User: The target is the archaeal CO dehydrogenase/acetyl-CoA synthase complex subunit epsilon.

Target sequence: MVMRPVPWQTGEICGPDSAKSLNKATQLKRDFTKAKSPLLIVGSDAVGMTHGKGDMIDYAIALSEAGKIPVVATGGAIKAFIEKGFEGAKSMGAMELANYLQDESWKGPHGKGPHDLILVYGIPYYMQWTLLSAVMNFGTHLRTISLGRYYQPHADWSFPNMKEKQWHEILDEILESLGGGK

Starting minibinder: HLSSEEIEESYEKLYTALMNGDEDEFLKNIGRILKAFNLPLSEEEIRNEFQQLFEQLKEFLKEDPGAIKKKMFISDMKQFIKLLVQMYKKRNQ

Here is the predicted structure of the unmutated complex.
Amino acid sequence: MVMRPVPWQTGEICGPDSAKSLNKATQLKRDFTKAKSPLLIVGSDAVGMTHGKGDMIDYAIALSEAGKIPVVATGGAIKAFIEKGFEGAKSMGAMELANYLQDESWKGPHGKGPHDLILVYGIPYYMQWTLLSAVMNFGTHLRTISLGRYYQPHADWSFPNMKEKQWHEILDEILESLGGGK
Amino acid sequence: HLSSEEIEESYEKLYTALMNGDEDEFLKNIGRILKAFNLPLSEEEIRNEFQQLFEQLKEFLKEDPGAIKKKMFISDMKQFIKLLVQMYKKRNQ
Repeated sequence: MVMRPVPWQTGEICGPDSAKSLNKATQLKRDFTKAKSPLLIVGSDAVGMTHGKGDMIDYAIALSEAGKIPVVATGGAIKAFIEKGFEGAKSMGAMELANYLQDESWKGPHGKGPHDLILVYGIPYYMQWTLLSAVMNFGTHLRTISLGRYYQPHADWSFPNMKEKQWHEILDEILESLGGGK
Repeated sequence: HLSSEEIEESYEKLYTALMNGDEDEFLKNIGRILKAFNLPLSEEEIRNEFQQLFEQLKEFLKEDPGAIKKKMFISDMKQFIKLLVQMYKKRNQ
């Protein structure tokens, strides 16, 4: 009998997994078309991170409105949504989210679940890594797209490390694909 | 097992290893901390999972050398480890 490693070693934290490299918005068409209940998770690093004439909180609002995607804010990001007049965001901690995302029956803080597609950015890098790792290992009912500028290996889709201009251009293409940015 | 003081020293060594670009020391101290919480990963498993974290943190430092402050890094790494331990304990219930 082959000795098994501890439970979380058996693929929960196995070797460098490779997210599919996201280089064009059209690569996400199938995921957006098939998603029944997407969820957007936005962390505090999005506050004041320039994008267009605003910041990445403005991008989250636009994405949410275009795709009818409920928003969860982590850390102190909820205040920025409120200050911009967006009332639809709900606040949750990253650890709380990681626990709830593992539960296939979780309806989300808006009651619009169970969710099937997670879009995420703006959480500090290592915390976003941990959230995505938890989903990869324990939330296998979910597909994940990391919209952050830096590569996240445990997402299903991730940008490679990108220059800021290239990153913004693709984010705009993704928003346009959902009917936003007009 | 490591005392509270020895665990704290291991977190400080993570920061020092990152700032020195010392991958081996970084991975070694990750392993020590995880072992102290009863998550003994093999050297290969630690490298496979955390080598990319190290490389991405280095990439962030190249773009902004002042971006990673010691106190914040250690606090954030402690939260990271707590999340990992919590997920493992939940799986064993």

Model: All structures and binding changes here are computed predictions, not lab measurements.

User: In binder helix 3, Leu53 touches target Tyr126 and Trp129, while Glu63 forms a salt bridge with target Arg149 and a hydrogen bond with Tyr150. Does Leu53Met with Glu63Ile hurt predicted binding?

Model: Yes, it is predicted to hurt, so the starting design remains the current lead. This candidate has no reliable placement. Isoleucine cannot make either polar bond, a plausible cost, though Met53 may share the blame.

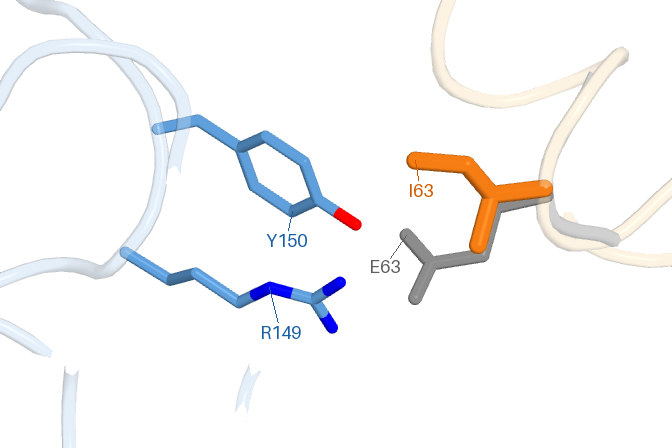
Glu63Ile overlaid on the earlier pose, with the old side chain gray, the new one orange, and target Arg149 and Tyr150 blue. Dashes in these pictures mark polar contacts in a single prediction; a bond that most other predictions lack is treated as absent in the text.

User: Binder Gln52 touches target Pro16, Trp129 and Pro153, and Tyr88, in binder helix 4, touches target Trp8. Will Gln52Phe with Tyr88Gly let the binder engage more strongly?

Model: No, about as strongly in the prediction, and neither is kept. The binder shifts, Phe52 meets target Val6, Trp8 and Pro153, and Gly88 makes no steady contact. Gains and losses may cancel.

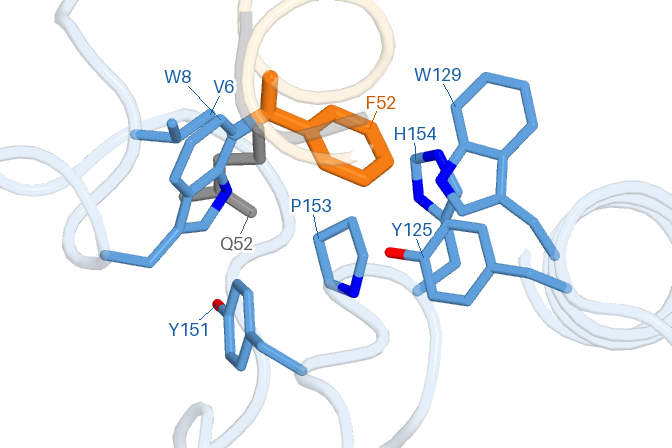
Gln52Phe among target residues including Val6, Trp8, Trp129 and Pro153.

User: Lys90, in binder helix 4, grazes target Asn99 and Gln102. Is the Lys90Gln candidate a poorer binder than the current lead?

Model: No, it is modelled as equivalent and is set aside. Gln90 hydrogen-bonds to target Asn99, but the pose moves and binder Met87 loses target Phe138, perhaps an even trade.

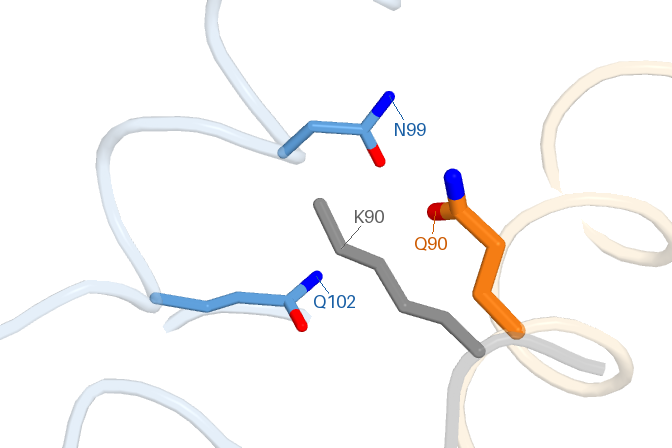
Lys90Gln beside target Asn99 and Gln102.

User: Binder Glu49, in helix 3, touches target Ile13, and binder Leu83, in helix 4, touches target Met95, Ala98 and Thr130. Does Glu49Asp with Leu83Ile reduce affinity?

Model: No, predicted affinity increases, making this the current lead. Asp49 meets target Gly11 and Cys14, Ile83 retains target Met95 and Thr130, and binder Met87 gains target Ile13. The shorter acid may suit that target loop, but neither mutation is tried alone.

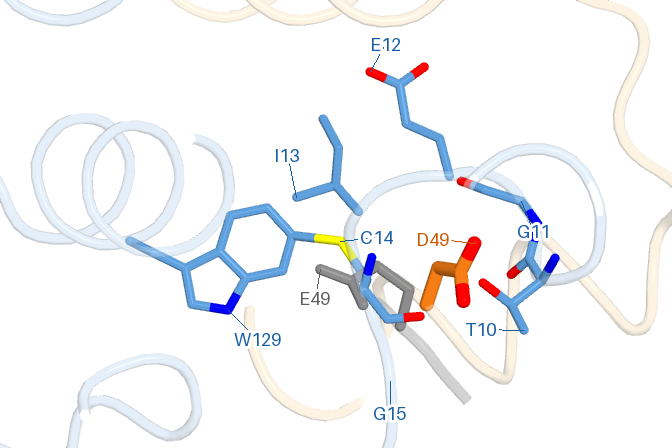
Glu49Asp with target Thr10 through Gly15 and Trp129.

User: In helix 4, binder Phe80 rests on target Tyr126, Trp129 and Thr130, and binder Tyr88 now on target Gly11 and Glu12. Would ordering Phe80His with Tyr88His give me a better binder?

Model: No, a far worse one is predicted, with no dependable pose, so both are dropped. Histidine may be too polar for the aromatic patch facing position 80, although its effect cannot be separated from that of His88.

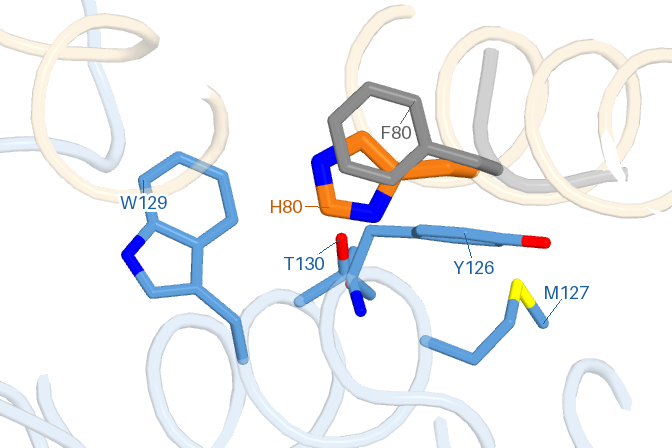
Phe80His overlaid on the earlier pose, with target Tyr126, Met127, Trp129 and Thr130.

User: Glu59, in binder helix 3, only brushes target Asn161. Does Glu59Arg hurt binding?

Model: Yes, computed binding weakens, and the current lead stays. The placement becomes uncertain, so contacts offer no explanation. A positive charge might be unwelcome in the region of target Arg149.

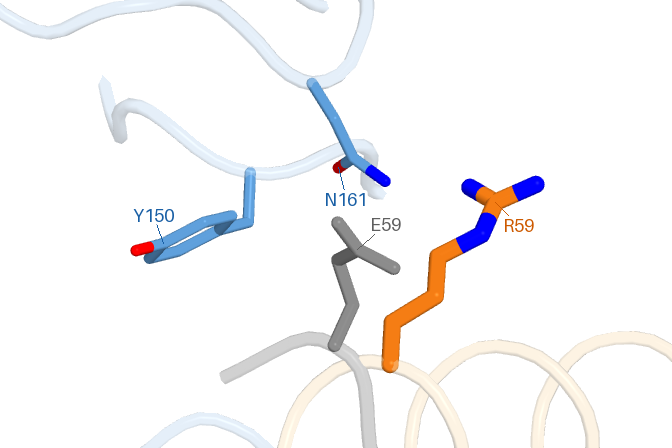
Glu59Arg with target Tyr150 and Asn161.

User: Met72, in binder helix 4, scarcely reaches target Tyr126. Will Met72Leu let the binder engage more strongly?

Model: No, far less strongly by prediction, and it is discarded. No clear pose emerges. So faint a contact does not explain the loss, though branched leucine might disturb the binder's own packing.

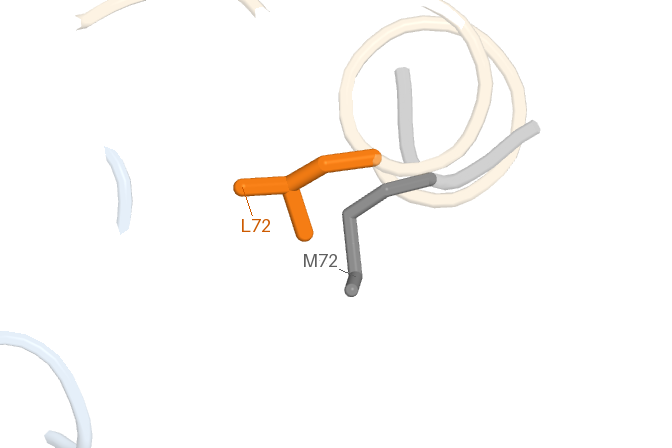
Met72Leu, with no target residue near enough to draw.

User: Leu57, in binder helix 3, lies against target Tyr125 and Tyr126. Is Leu57Lys a poorer binder than the current lead?

Model: Yes, it is expected to be much poorer, so leucine stays. The complex cannot be modelled confidently, probably because lysine brings a charge where a nonpolar side chain covered the rings.

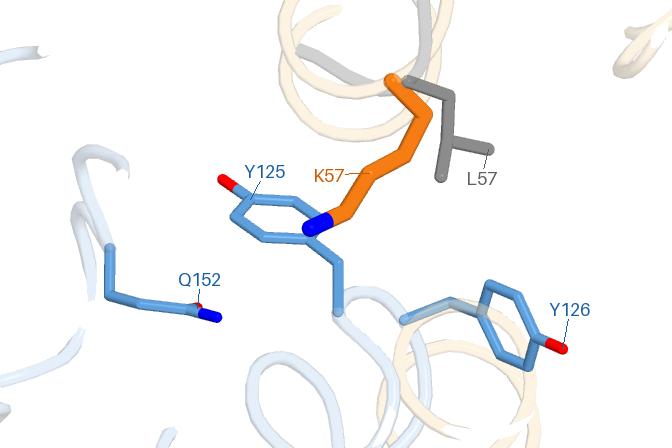
Leu57Lys overlaid on the earlier pose, with target Tyr125, Tyr126 and Gln152.

User: Gln56, in binder helix 3, touches target Tyr125 and hydrogen-bonds to Asn161. Binder Phe80 still sits on target Tyr126, Trp129 and Thr130. Does Gln56His with Phe80Met reduce affinity?

Model: No, predicted affinity rises sharply, and both join the current lead. His56 lies against target Tyr125 and Tyr151, and Met80 against target Tyr126 and Thr130. A ring at 56 may suit the tyrosines, while flexible methionine keeps 80 nonpolar, as histidine does not. Either could drive the gain.

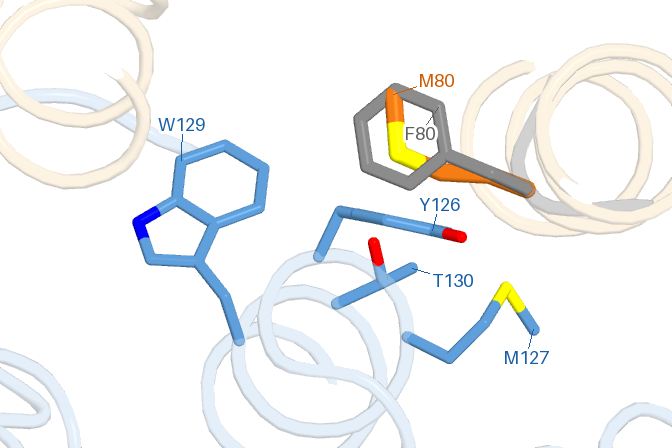
Phe80Met with target Tyr126, Met127, Trp129 and Thr130.

User: Phe73, in binder helix 4, contacts target Tyr126. Would ordering Phe73Leu give me a better binder than I have now?

Model: No, the prediction is a much worse binder, so Phe73 remains. The candidate finds no convincing pose. Leucine is also hydrophobic, which suggests that the ring's size or shape matters.

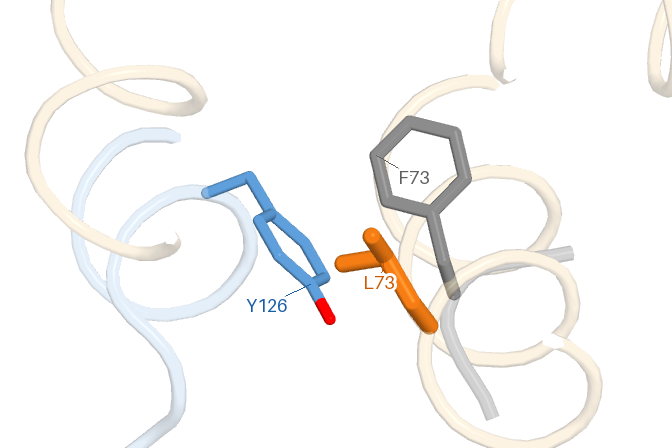
Phe73Leu overlaid on the earlier pose, beside target Tyr126.

User: In helix 4, binder Gln86 touches target Met95, and binder Arg91 touches target Gly11 and Ile13. Does Gln86Met with Arg91Tyr hurt binding?

Model: Yes, modelled binding suffers greatly, and neither is kept. Met86 moves to target Ala98 and Tyr91 to target Phe138, while binder Leu57 and Asp76 lose target Tyr125 and Met127, respectively. The new contacts may come at the expense of central packing.

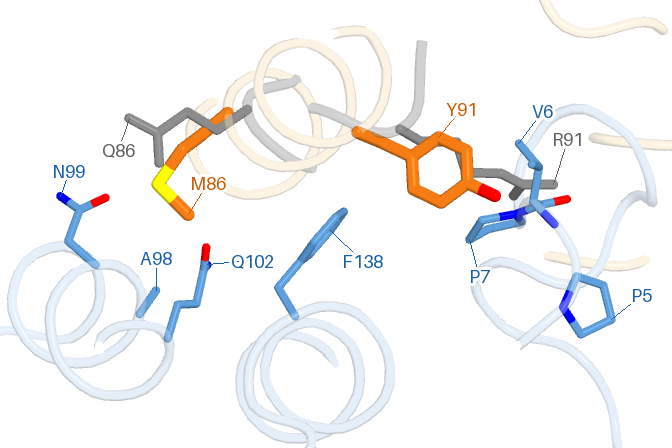
Arg91Tyr and Gln86Met with target residues including Ala98, Asn99, Gln102 and Phe138.

User: Phe60, in binder helix 3, leans on target Tyr150. Will Phe60Ile let the binder engage more strongly?

Model: Yes, far more strongly in the prediction, and this becomes the current lead. Ile60 touches both target Tyr125 and Tyr150. The compact, branched side chain probably fits between those rings better than another ring does.

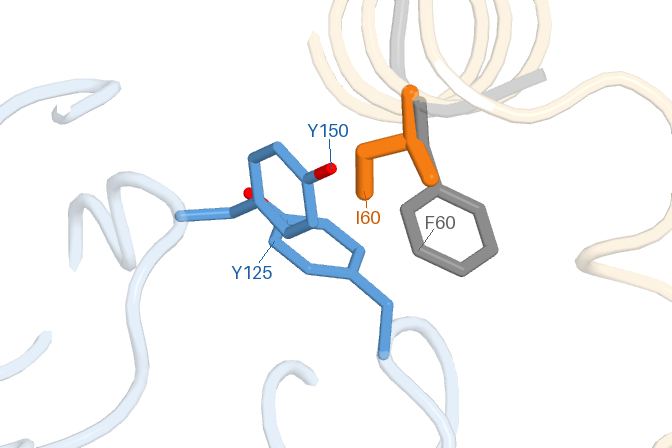
Phe60Ile with target Tyr125 and Tyr150.

User: In helix 4, binder Lys82 touches target Met95, and binder Tyr88 now touches target Ile13. Is Lys82Ile with Tyr88Phe a poorer binder?

Model: Yes, far poorer as computed, so both are dropped. Ile82 retains target Met95, but Phe88 only skims target Ile13, and binder Met80 and Ile83 lose target Tyr126 and Ala94, respectively. Helix 4 may sit less snugly, through either mutation.

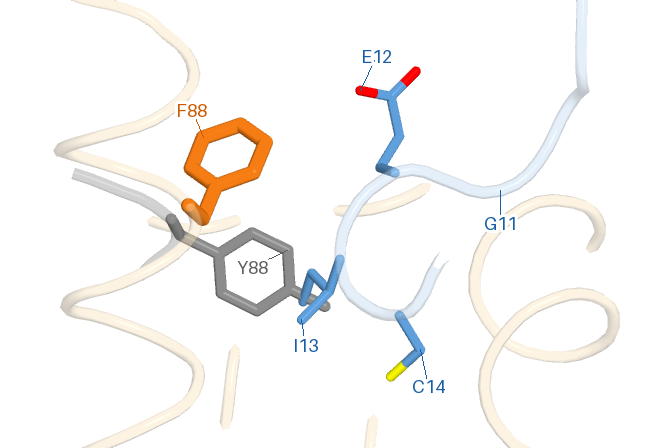
Tyr88Phe with target Gly11, Glu12, Ile13 and Cys14.

User: Asp64, in a binder loop, has no lasting target contact. Met87, in binder helix 4, touches target Ile13, Ser133, Ala134 and Phe138. Does Asp64Glu with Met87Ile reduce affinity?

Model: No, predicted affinity seems steady, and the current lead stands. The longer Glu64 forms a salt bridge with target Arg149 and a hydrogen bond with Tyr150, while Ile87 loses target Ser133. These may offset each other, or each may matter little.

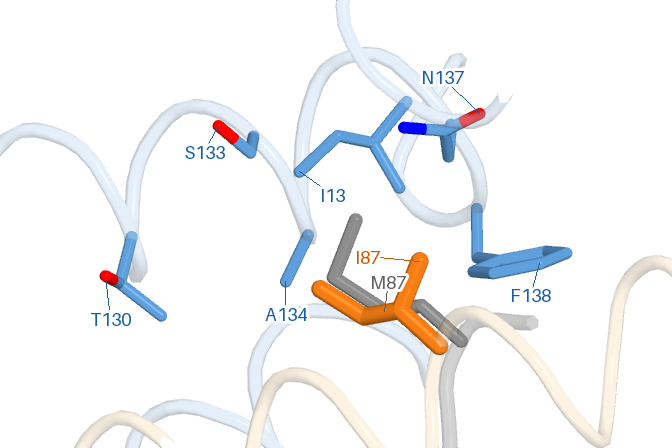
Met87Ile with target residues including Ile13, Ser133, Ala134 and Phe138.

User: Asp76, in binder helix 4, lies against target Tyr126 and hydrogen-bonds to it. Would ordering Asp76Tyr give me a better binder?

Model: No, a far worse one is expected, so aspartate stays. No trustworthy pose is found. The bulky ring probably disrupts the hydrogen bond and crowds target Tyr126.

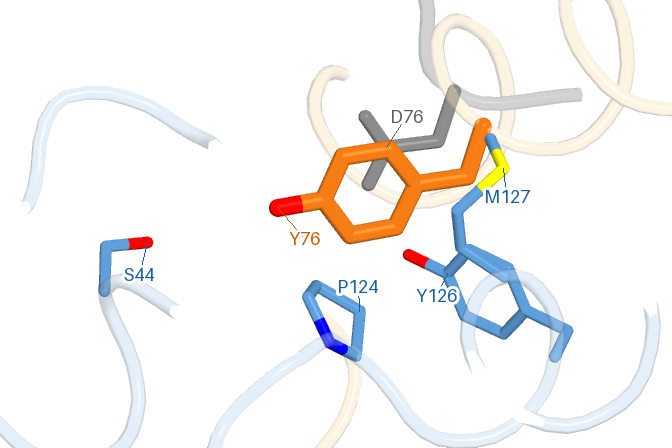
Asp76Tyr overlaid on the earlier pose, with target Ser44, Pro124, Tyr126 and Met127.

User: Binder Gln52 now grazes target Pro16 and Asp17, and Gln79, in binder helix 4, touches target Met127. Does Gln52Glu with Gln79Asp hurt binding?

Model: No, predicted binding is essentially unchanged, and neither is adopted. Glu52 settles on target Pro16, while Asp79 hardly reaches target Met95 and Met127. Both positions may be peripheral enough to tolerate a charge.

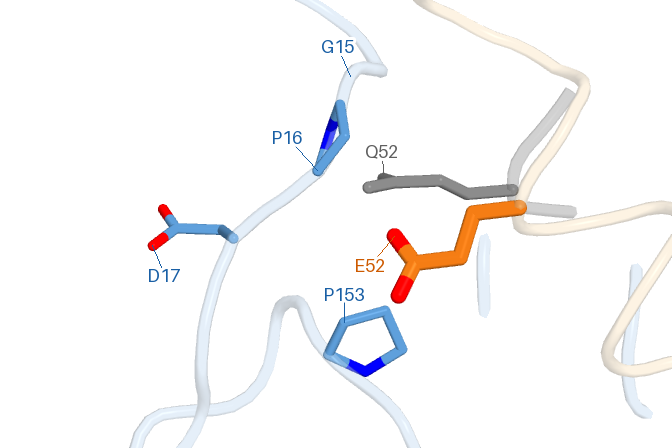
Gln52Glu with target Gly15, Pro16, Asp17 and Pro153.

User: Which design comes out best overall?

Model: The one carrying Glu49Asp, Gln56His, Phe60Ile, Phe80Met and Leu83Ile. It is predicted to bind far better than the start, with a confidently modelled interface.

Final sequence: HLSSEEIEESYEKLYTALMNGDEDEFLKNIGRILKAFNLPLSEEEIRNDFQQLFEHLKEILKEDPGAIKKKMFISDMKQMIKILVQMYKKRNQ

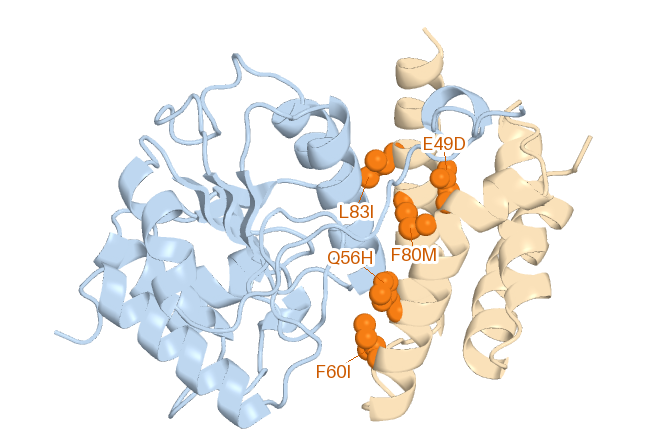
The final complex, with the target pale blue, the binder pale orange, and side chains that differ from the start as orange spheres.

User: What does this target want from a binder?

Model: The predictions favor mostly nonpolar cover from binder helices 3 and 4 over target Tyr125, Tyr126, Trp129 and Thr130. That means leucines at binder positions 53 and 57, an aromatic ring at 73, flexible methionine at 80 and a small hydrogen-bond acceptor at 76. Binder His56 and compact Ile60 extend the cover to target Tyr151 and Tyr150, though only Ile60 shows a benefit in isolation.

Further along, they favor hydrophobic binder Ile83 and Met87 against target Met95, Ala134 and Phe138. At the edges, binder Asp49, Tyr88 and Arg91 meet the target loop around Ile13, and binder Glu63 pairs with target Arg149.

They disfavor positive charge at binder positions 57 and 59, leucine at 72 or 73, and a bulky ring at 76. Histidine at 80 and replacing Glu63, Lys82 or Arg91 with hydrophobic residues also look risky, although that evidence comes only from paired mutations.